Reading a minibinder interface, swap by swap

An arginine stands on a helix of the target, the small subunit of 2-halobenzoate 1,2-dioxygenase from Pseudomonadota. It offers a binder both a charged tip to pair with and a long stem to lie against. Our 63-residue minibinder starts with an aspartate and a phenylalanine beside it.

The target sequence is: MNFASWQEQQQITQFLHHEARLLDEHRWAEWQDLFTPDGLYWVPLVKGQTDHVNHASLFCEDRMQRSVRARRLEQARAYSQQPATRTAHVIGNITLESQEDAALVVYSTFHLLEWRKFEQRMFGGTVLHTLQREGDDFRIRMKRVDLINCDAPHEALQVFL

The starting binder is: MPTYDFPNEEARQVYLRLADRAPGIPAEHFASSLFAWFRADDGDPPFVEEYLDALVARLRRAR

Co-folded model of the target and the binder:
């Protein structure tokens, strides 16, 4: 087990909480700014998947792909005859897995409640953030979300996890 | 052409466009993902095409 200092744990926790709030408040441009220019958002399709280049994923999105999807979500919010989707993320079990120089790997688990079209759904799983420390801030080099049901048939996934 | 049983014709057409752009990717690895995302879209084909173009661009840079 690799324990962060109390201050380091607080900085990491505040960052993950901030990210979750941006997502729940639909602040897509600010969320994109949390990533490095080459940062990747990866939701594997298979338990234990290690290859995002030669194997499909539920999502494997660079800045361009995330931007296309965020713009579509923003347009749907502006023009839809249906109520906007609502989400609430709960982030827990935040653990510094490794740290080498300015690079950190942070483990967490999450629950996401989604309210969409008058139905409530729950998503959950584990998250690995590969962070780059930049002074007092962090940038996301990789956000890997392993859904507990990653290999099940999925209904609409109109959220960023 | 893959023999995967797509949930609807729209999902099949999205996969065929991806397969044409990036051959050799097994249908079963994409079908659930594309179907889940695409089915929730209110039918904005240029948006789907833009996303697929971005996906192919990323795959080409990685290979």
């Amino acid at each position: 087990m690799n324990f962060a200092s109390w201050q380091e744990q607080q900085q990491i926790t505040q960052f993950l909480h901030h990210e979750a709030r941006l997502l729940d408040e639909h602040r897509w441009a600010e969320w994109q700014d949390l990533f490095t220019p080459d940062g990747l958002y990866w939701v594997p399709l298979v338990k234990g998947q290690t290859d995002h280049v030669n194997h499909a994923s539920l999502f494997c999105e660079d800045r361009m792909q995330r931007s296309v999807r965020a713009r579509r979500l923003e347009q749907a919010r502006a023009y839809s005859q249906q109520p906007a989707t609502r989400t609430a993320h709960v982030i827990g079990n935040i653990t510094l897995e490794s740290q080498e120089d300015a690079a950190l790997v942070v483990y967490s688990t999450f629950h996401l409640l989604e309210w969409r079209k008058f139905e409530q759904r729950m998503f959950g799983g584990t998250v690995l953030h590969t962070l780059q420390r930049e002074g007092d801030d962090f940038r996301i080099r990789m956000k890997r979300v392993d859904l507990i049901n990653c290999d099940a048939p999925h209904e609409a996934l109109q959220v960023f996890l | 052409m893959p023999t995967y049983d797509f949930p609807n014709e729209e999902a099949r057409q999205v996969y065929l466009r991806l397969a044409d752009r990036a051959p050799g990717i097994p249908a079963e690895h994409f079908a659930s993902s594309l179907f889940a995302w695409f089915r929730a879209d209110d039918g904005d084909p240029p948006f789907v095409e833009e996303y697929l173009d971005a996906l192919v661009a990323r795959l080409r840079r990685a290979r």

All structures and effects of sequence changes here are computed, not measured.

That arginine is the target's R72, and the binder meets it with D44, in a loop, and F47, on helix 3. Further along helix 3, the binder's Y51 and R58 face the target stretch from C60 to R69, while helix 2 brings H29 and W37 to the surface. Every swap is made in the binder, and each variant is compared with the parent sequence, meaning the best design so far.

The variant with Y to F at position 51 is predicted to bind worse than the parent sequence. The binder's Y51 lies against the target's E61, Q65, V68 and R69 and forms a hydrogen bond with E61. Phenylalanine keeps the ring but lacks the hydroxyl. The variant cannot be placed reliably on the target, so the lost hydrogen bond is only a likely explanation.

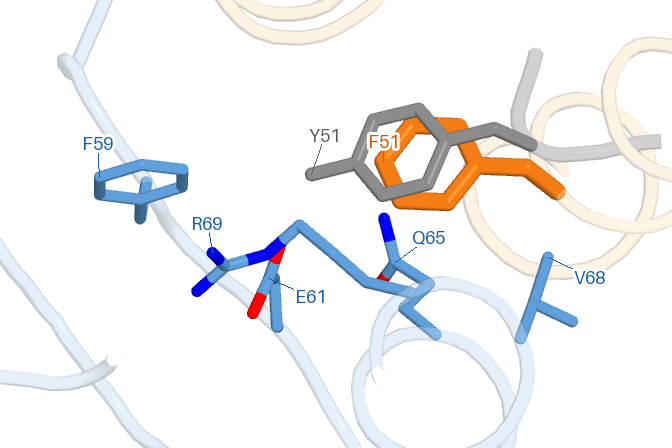
Y to F at position 51 is shown with target F59, E61, Q65, V68 and R69, with the old side chain gray, the new one orange and target residues blue. The close-ups each come from a single predicted structure, whose polar contacts are dashed; some don't hold up in repeat predictions, and the text doesn't count them.

Swapping D to E at position 44 and R to M at position 58 greatly reduces predicted affinity. In the parent sequence, D44 forms a salt bridge with target R72, while R58 rests on target C60 and D62 and hydrogen-bonds to Q65 and the C60 backbone. Glutamate preserves the loop's charge, but methionine cannot reproduce arginine's hydrogen bonds. That makes position 58 the likelier cause, though the swaps come together and no dependable complex emerges.

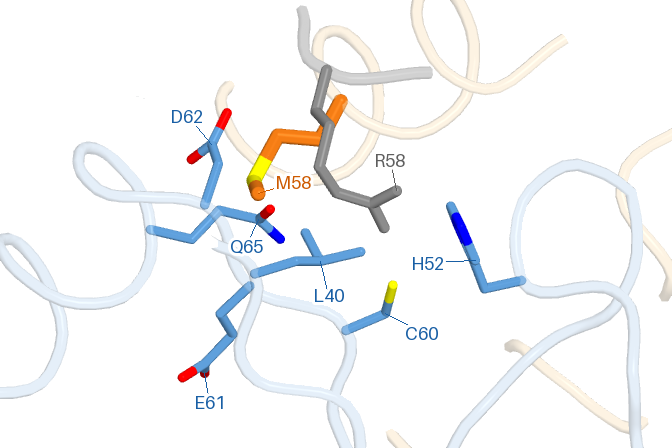
R to M at position 58 is laid onto the earlier design's pose, beside target L40, H52, C60, E61, D62 and Q65.

In the predictions, Y to I at position 51 with R to P at position 58 appears to compromise binding severely. Isoleucine has neither the ring nor the hydroxyl that Y51 presents to target E61. Proline removes the hydrogen-bonding side chain of R58 and may also distort helix 3. The variant's position on the target is uncertain, and these effects cannot be separated.

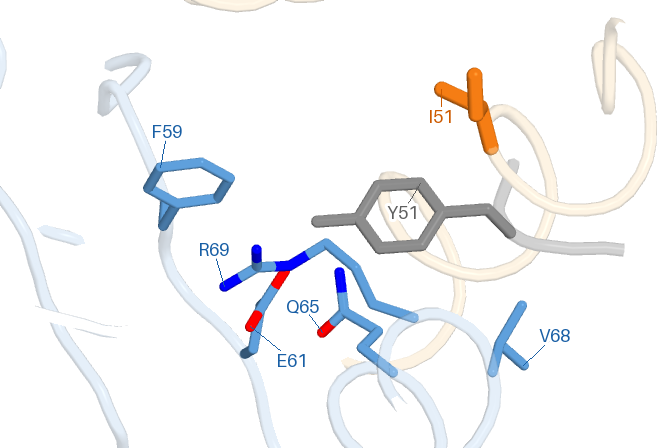
Y to I at position 51 is laid onto the earlier design's pose, among target F59, E61, Q65, V68 and R69.

Between the parent sequence and the variant with D to F at position 44 and A to Y at position 62, neither is predicted to be the better binder. F44 gives up the salt bridge to target R72 and finds no lasting partner. Near the end of helix 3, Y62 keeps alanine's contact with target V53 and adds H52, and the binder's W37 gains target V68. A gain may offset a loss, or both swaps may matter little. The parent sequence stays.

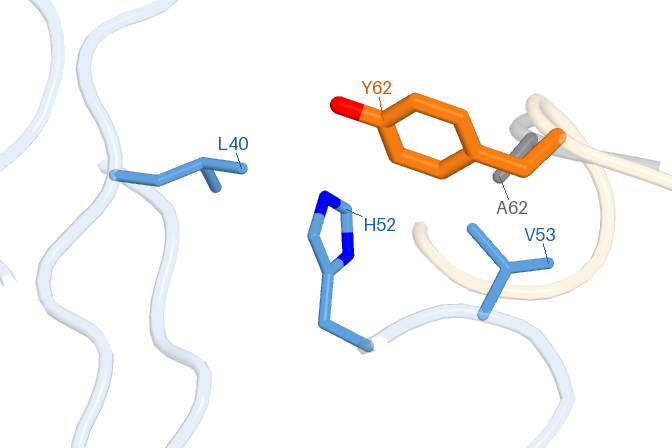
A to Y at position 62 is shown with target L40, H52 and V53.

Following A to D at position 40 and F to K at position 47, the binder is expected to bind far more weakly. Its A40 only grazes target A156 and Q158, whereas F47 lies on target V68 and R72. Lysine would put a positive charge beside that arginine, and aspartate may fit poorly where alanine sat. With no trustworthy placement for the variant, either could be responsible.

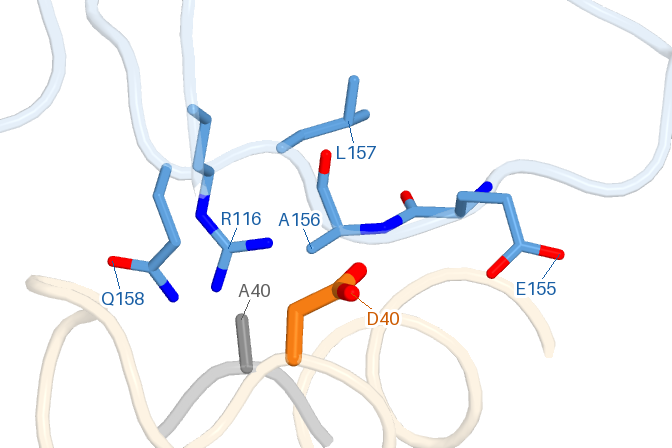
A to D at position 40 is laid onto the earlier design's pose, near target R116, E155, A156, L157 and Q158.

Set against the parent sequence, the variant with S to V at position 32 is predicted to bind better. On helix 2, serine just brushes target H154, while valine settles against target L45 and L58. A branched nonpolar side chain plausibly suits these leucines better than a hydroxyl does. Elsewhere, the binder's E28 meets target A56, its L59 and R63 meet target V53, and its L55 eases away from target Q65. This variant becomes the parent sequence.

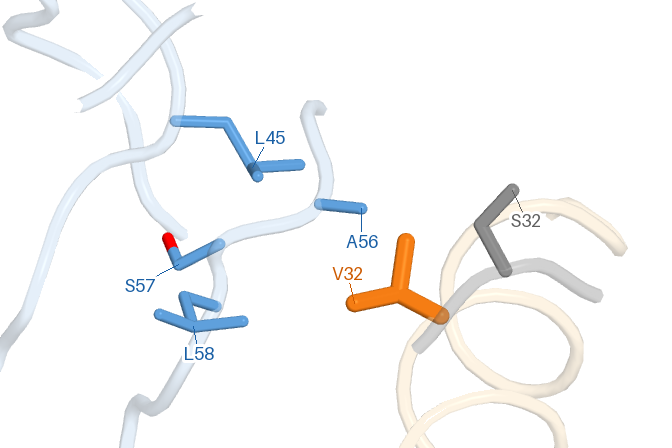
S to V at position 32 is shown with target L45, A56, S57 and L58, the old binder laid onto the new pose.

The swap of D to M at position 42 enhances predicted affinity. The aspartate in this binder loop makes only a backbone hydrogen bond with target R72. Methionine keeps that bond and lays its side chain against target R69, R72, L73 and Q158. The binder's D41 also gains a backbone hydrogen bond to R72, and its W37 reaches target V68. Nearby arginines might seem to call for an acid, but their stems and the leucine probably make a better home for a flexible nonpolar chain. M42 is carried forward.

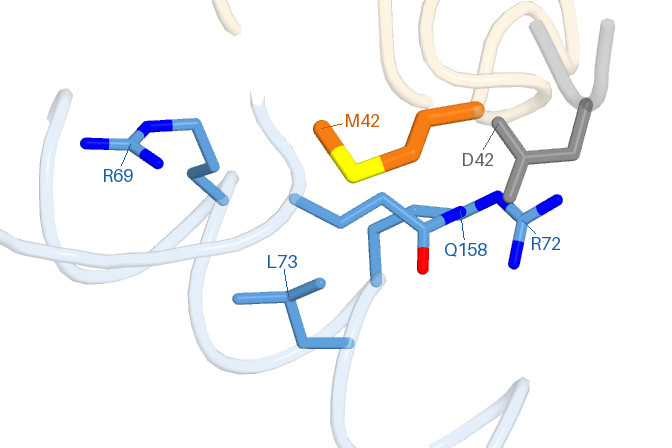
D to M at position 42 is shown with target R69, R72, L73 and Q158, the old binder laid onto the new pose.

As modelled, D to A at position 41 appears to weaken binding greatly. In the parent sequence, D41 forms salt bridges with target R116 and K117. Alanine retains the backbone hydrogen bond to target R72 but loses the bridges, and the binder's A40 loses its backbone bond to R116. Adjacent loop positions thus seem to have different jobs, with 42 supplying packing and 41 supplying charge.

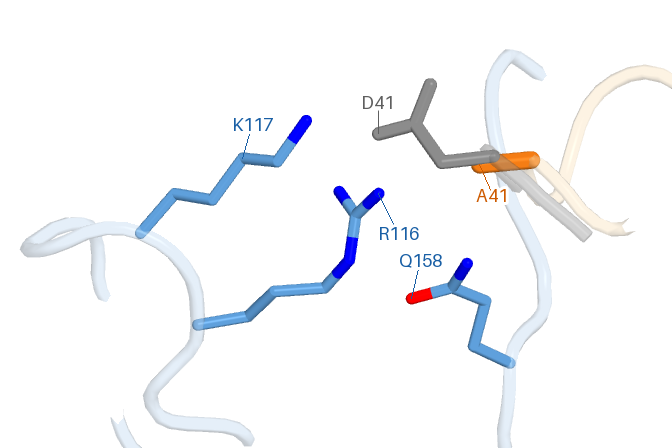
D to A at position 41 is shown with target R116, K117 and Q158.

Of the parent sequence and the variant with Q to R at position 13 and G to D at position 24, the better predicted binder is the variant. Position 13 is on helix 1 and position 24 is in a loop, and neither holds a consistent contact with the target before or after. The contacts do not explain the gain, and neither swap can be credited alone. Both join the parent sequence.

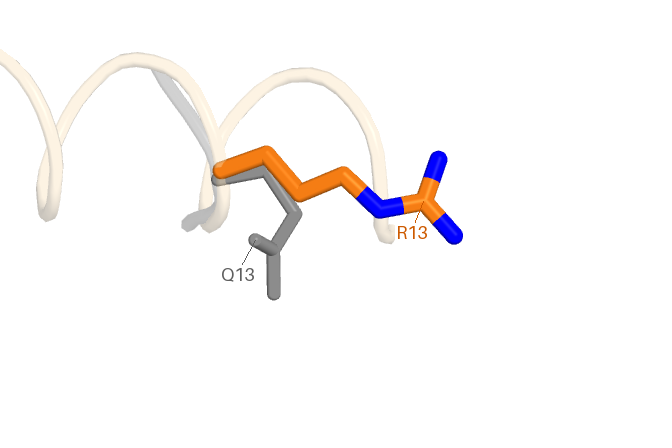
Q to R at position 13 is shown with no target residue close enough to be drawn.

Following M to E at position 42, the binder is predicted to bind more weakly. Glutamate keeps the backbone bond to target R72 and the contact with Q158, and forms salt bridges with target R72, R116 and K117. The binder's R39 also gains a hydrogen bond to the target's H154 backbone. However, methionine's packing against R69, R72 and L73 disappears, and the binder's D41 loses its own bridges to R116 and K117. The new acid seems largely to take over its neighbor's partners while leaving the nonpolar patch uncovered. M42 stays.

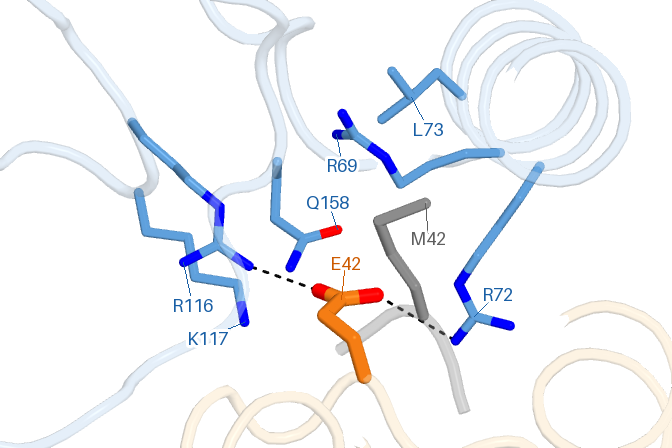
M to E at position 42 is shown with target R69, R72, L73, R116, K117 and Q158.

The variant with R to A at position 58 is computed to bind far worse than the parent sequence. Alanine scarcely reaches target D62 and Q65, so arginine's packing and its hydrogen bonds to Q65 and the C60 backbone are gone. The binder's L59 also parts from target V53. This swap isolates position 58, and it suggests that losing the arginine contributes to the earlier methionine and proline results too.

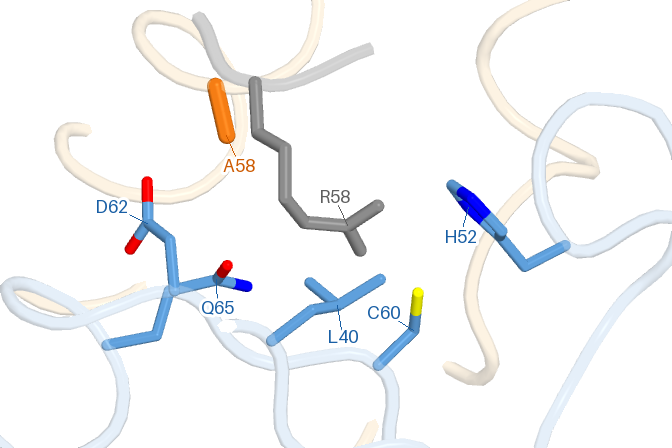
R to A at position 58 is shown with target L40, H52, C60, D62 and Q65.

Swapping L to N at position 55 sharply reduces predicted affinity. The leucine on helix 3 only skims target Q65, whereas asparagine rests against it and forms a hydrogen bond. The interface contacts therefore do not account for the loss. Leucine may support the binder's own fold, and asparagine is generally less comfortable in a helix. An added hydrogen bond is not enough to judge a swap by.

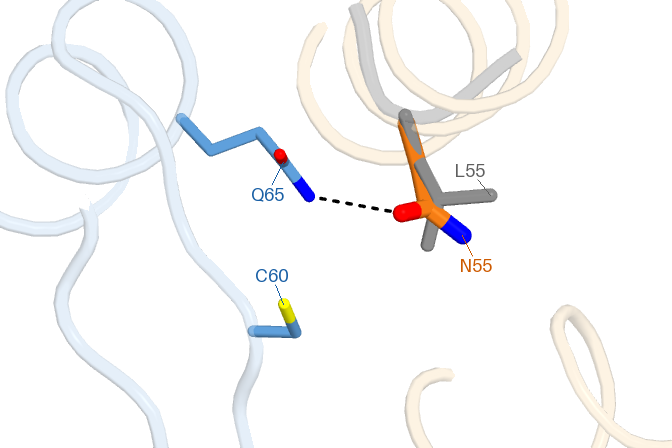
L to N at position 55 is shown with target C60 and Q65.

In the predictions, F to Y at position 47 appears to be neutral. Phenylalanine lies against target V68, R71, R72 and Q75, and tyrosine keeps all but V68. The ring probably does the useful work, with the hydroxyl bringing no net benefit. The parent sequence keeps F47.

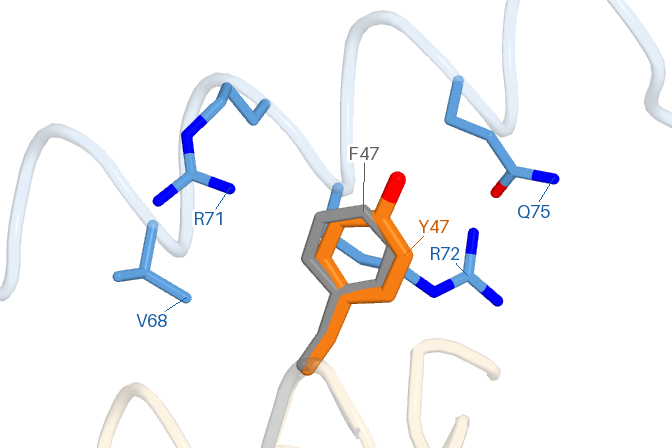
F to Y at position 47 is shown with target V68, R71, R72 and Q75.

Between the parent sequence and the variant with A to I at position 40, the better predicted binder is the parent sequence, by a wide margin. At the end of helix 2, A40 now touches target Q158 and makes backbone hydrogen bonds with R116 and Q158. Isoleucine loses these and leans on target F59 and R69 instead. Other contacts shift: the binder's D41 gains a salt bridge to target R72, for example, but its E28 and H29 leave target A56 and its W37 leaves target R69. A small side chain seems to let the backbone approach closely, which would also fit the earlier variant carrying aspartate here.

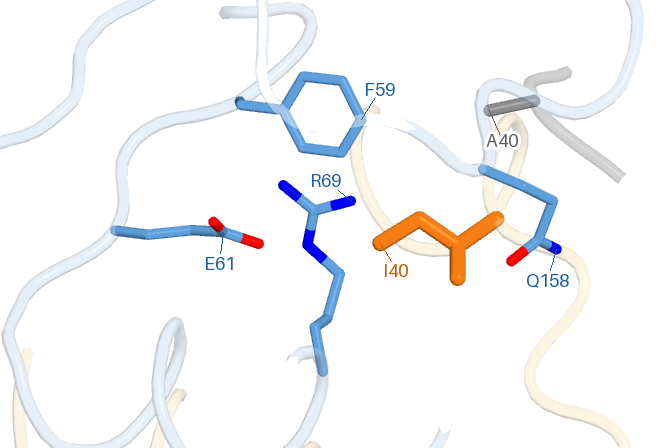
A to I at position 40 is shown with target F59, E61, R69 and Q158, the old binder laid onto the new pose.

Following R to Y at position 39, the binder is expected to hold the target more weakly. On helix 2, R39 lies along target H154 and A156. Tyrosine makes only glancing contact with them, and the binder's M42 loses touch with target R69. A flexible arginine may follow this target loop better than a rigid ring can.

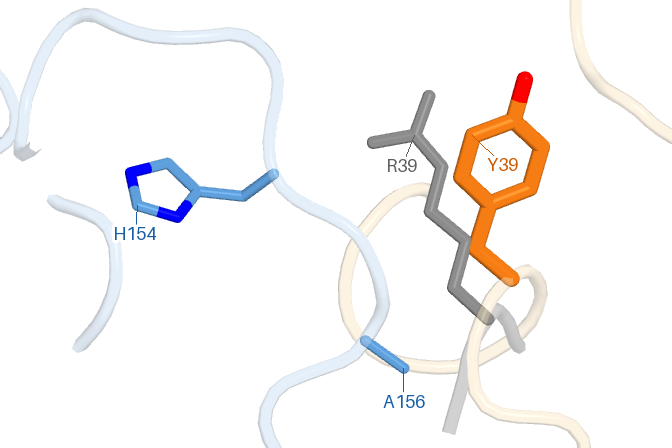
R to Y at position 39 is shown with target H154 and A156.

The variant with D to L at position 44 and L to V at position 59 is predicted to bind far worse than the parent sequence. Before the swaps, D44 rests on target R72 and L59 on target V53, and afterward no reliable arrangement is found. Leucine removes a charge beside the arginine, while valine shortens the reach toward V53 and is less suited to a helix. The earlier neutral variant carrying F44 casts some suspicion on position 59, but neither swap is tested alone.

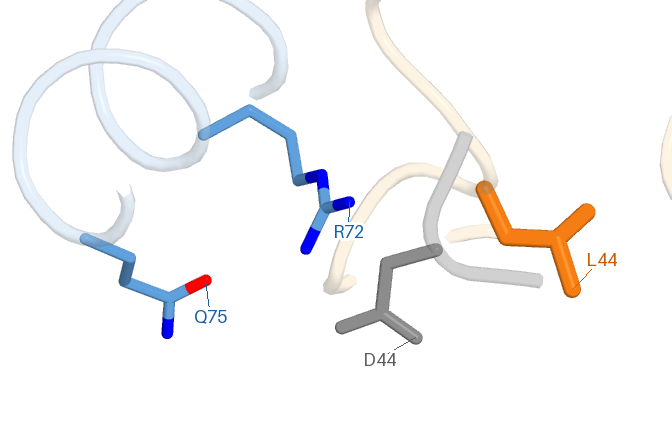
D to L at position 44 is shown with target R72 and Q75.

The best design overall carries Q to R at position 13, G to D at position 24, S to V at position 32 and D to M at position 42. It is predicted to bind far better than the starting binder, and its interface is modelled with confidence.

Its sequence is: MPTYDFPNEEARRVYLRLADRAPDIPAEHFAVSLFAWFRADMGDPPFVEEYLDALVARLRRAR

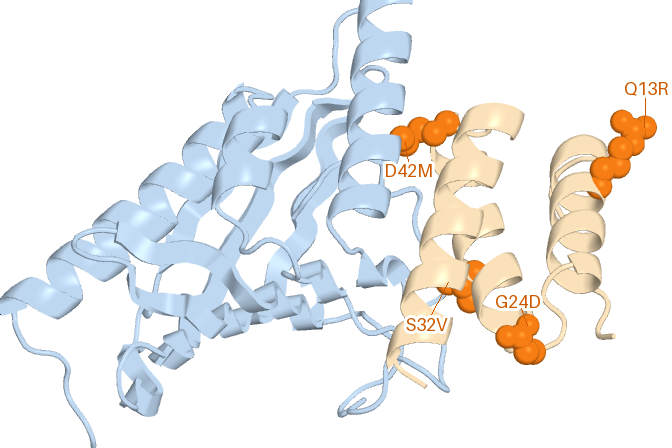
The whole final complex is shown with the target pale blue, the binder pale orange and the side chains that differ from the start as orange spheres.

For this target, the predictions favor a helix 3 with an aromatic ring at 47 against target R71, R72 and Q75, a tyrosine at 51 to hydrogen-bond with target E61, and an arginine at 58 to reach target Q65 and the C60 backbone. Leucine is preferred to asparagine at 55, and on weaker evidence is worth keeping at 59. On helix 2, they favor a nonpolar valine at 32 near target L45, arginine at 39 and a small alanine at 40. In the loop, they favor an acid at 41 for target R116 and K117, next to a flexible nonpolar methionine at 42 for target R69, R72 and L73. The binder's R13 and D24 are favored as a pair, for reasons the interface does not reveal.

The predictions argue against added bulk at 40, tyrosine at 39 and an acid at 42, and against removing the charge at 41, the hydroxyl at 51 or the arginine at 58.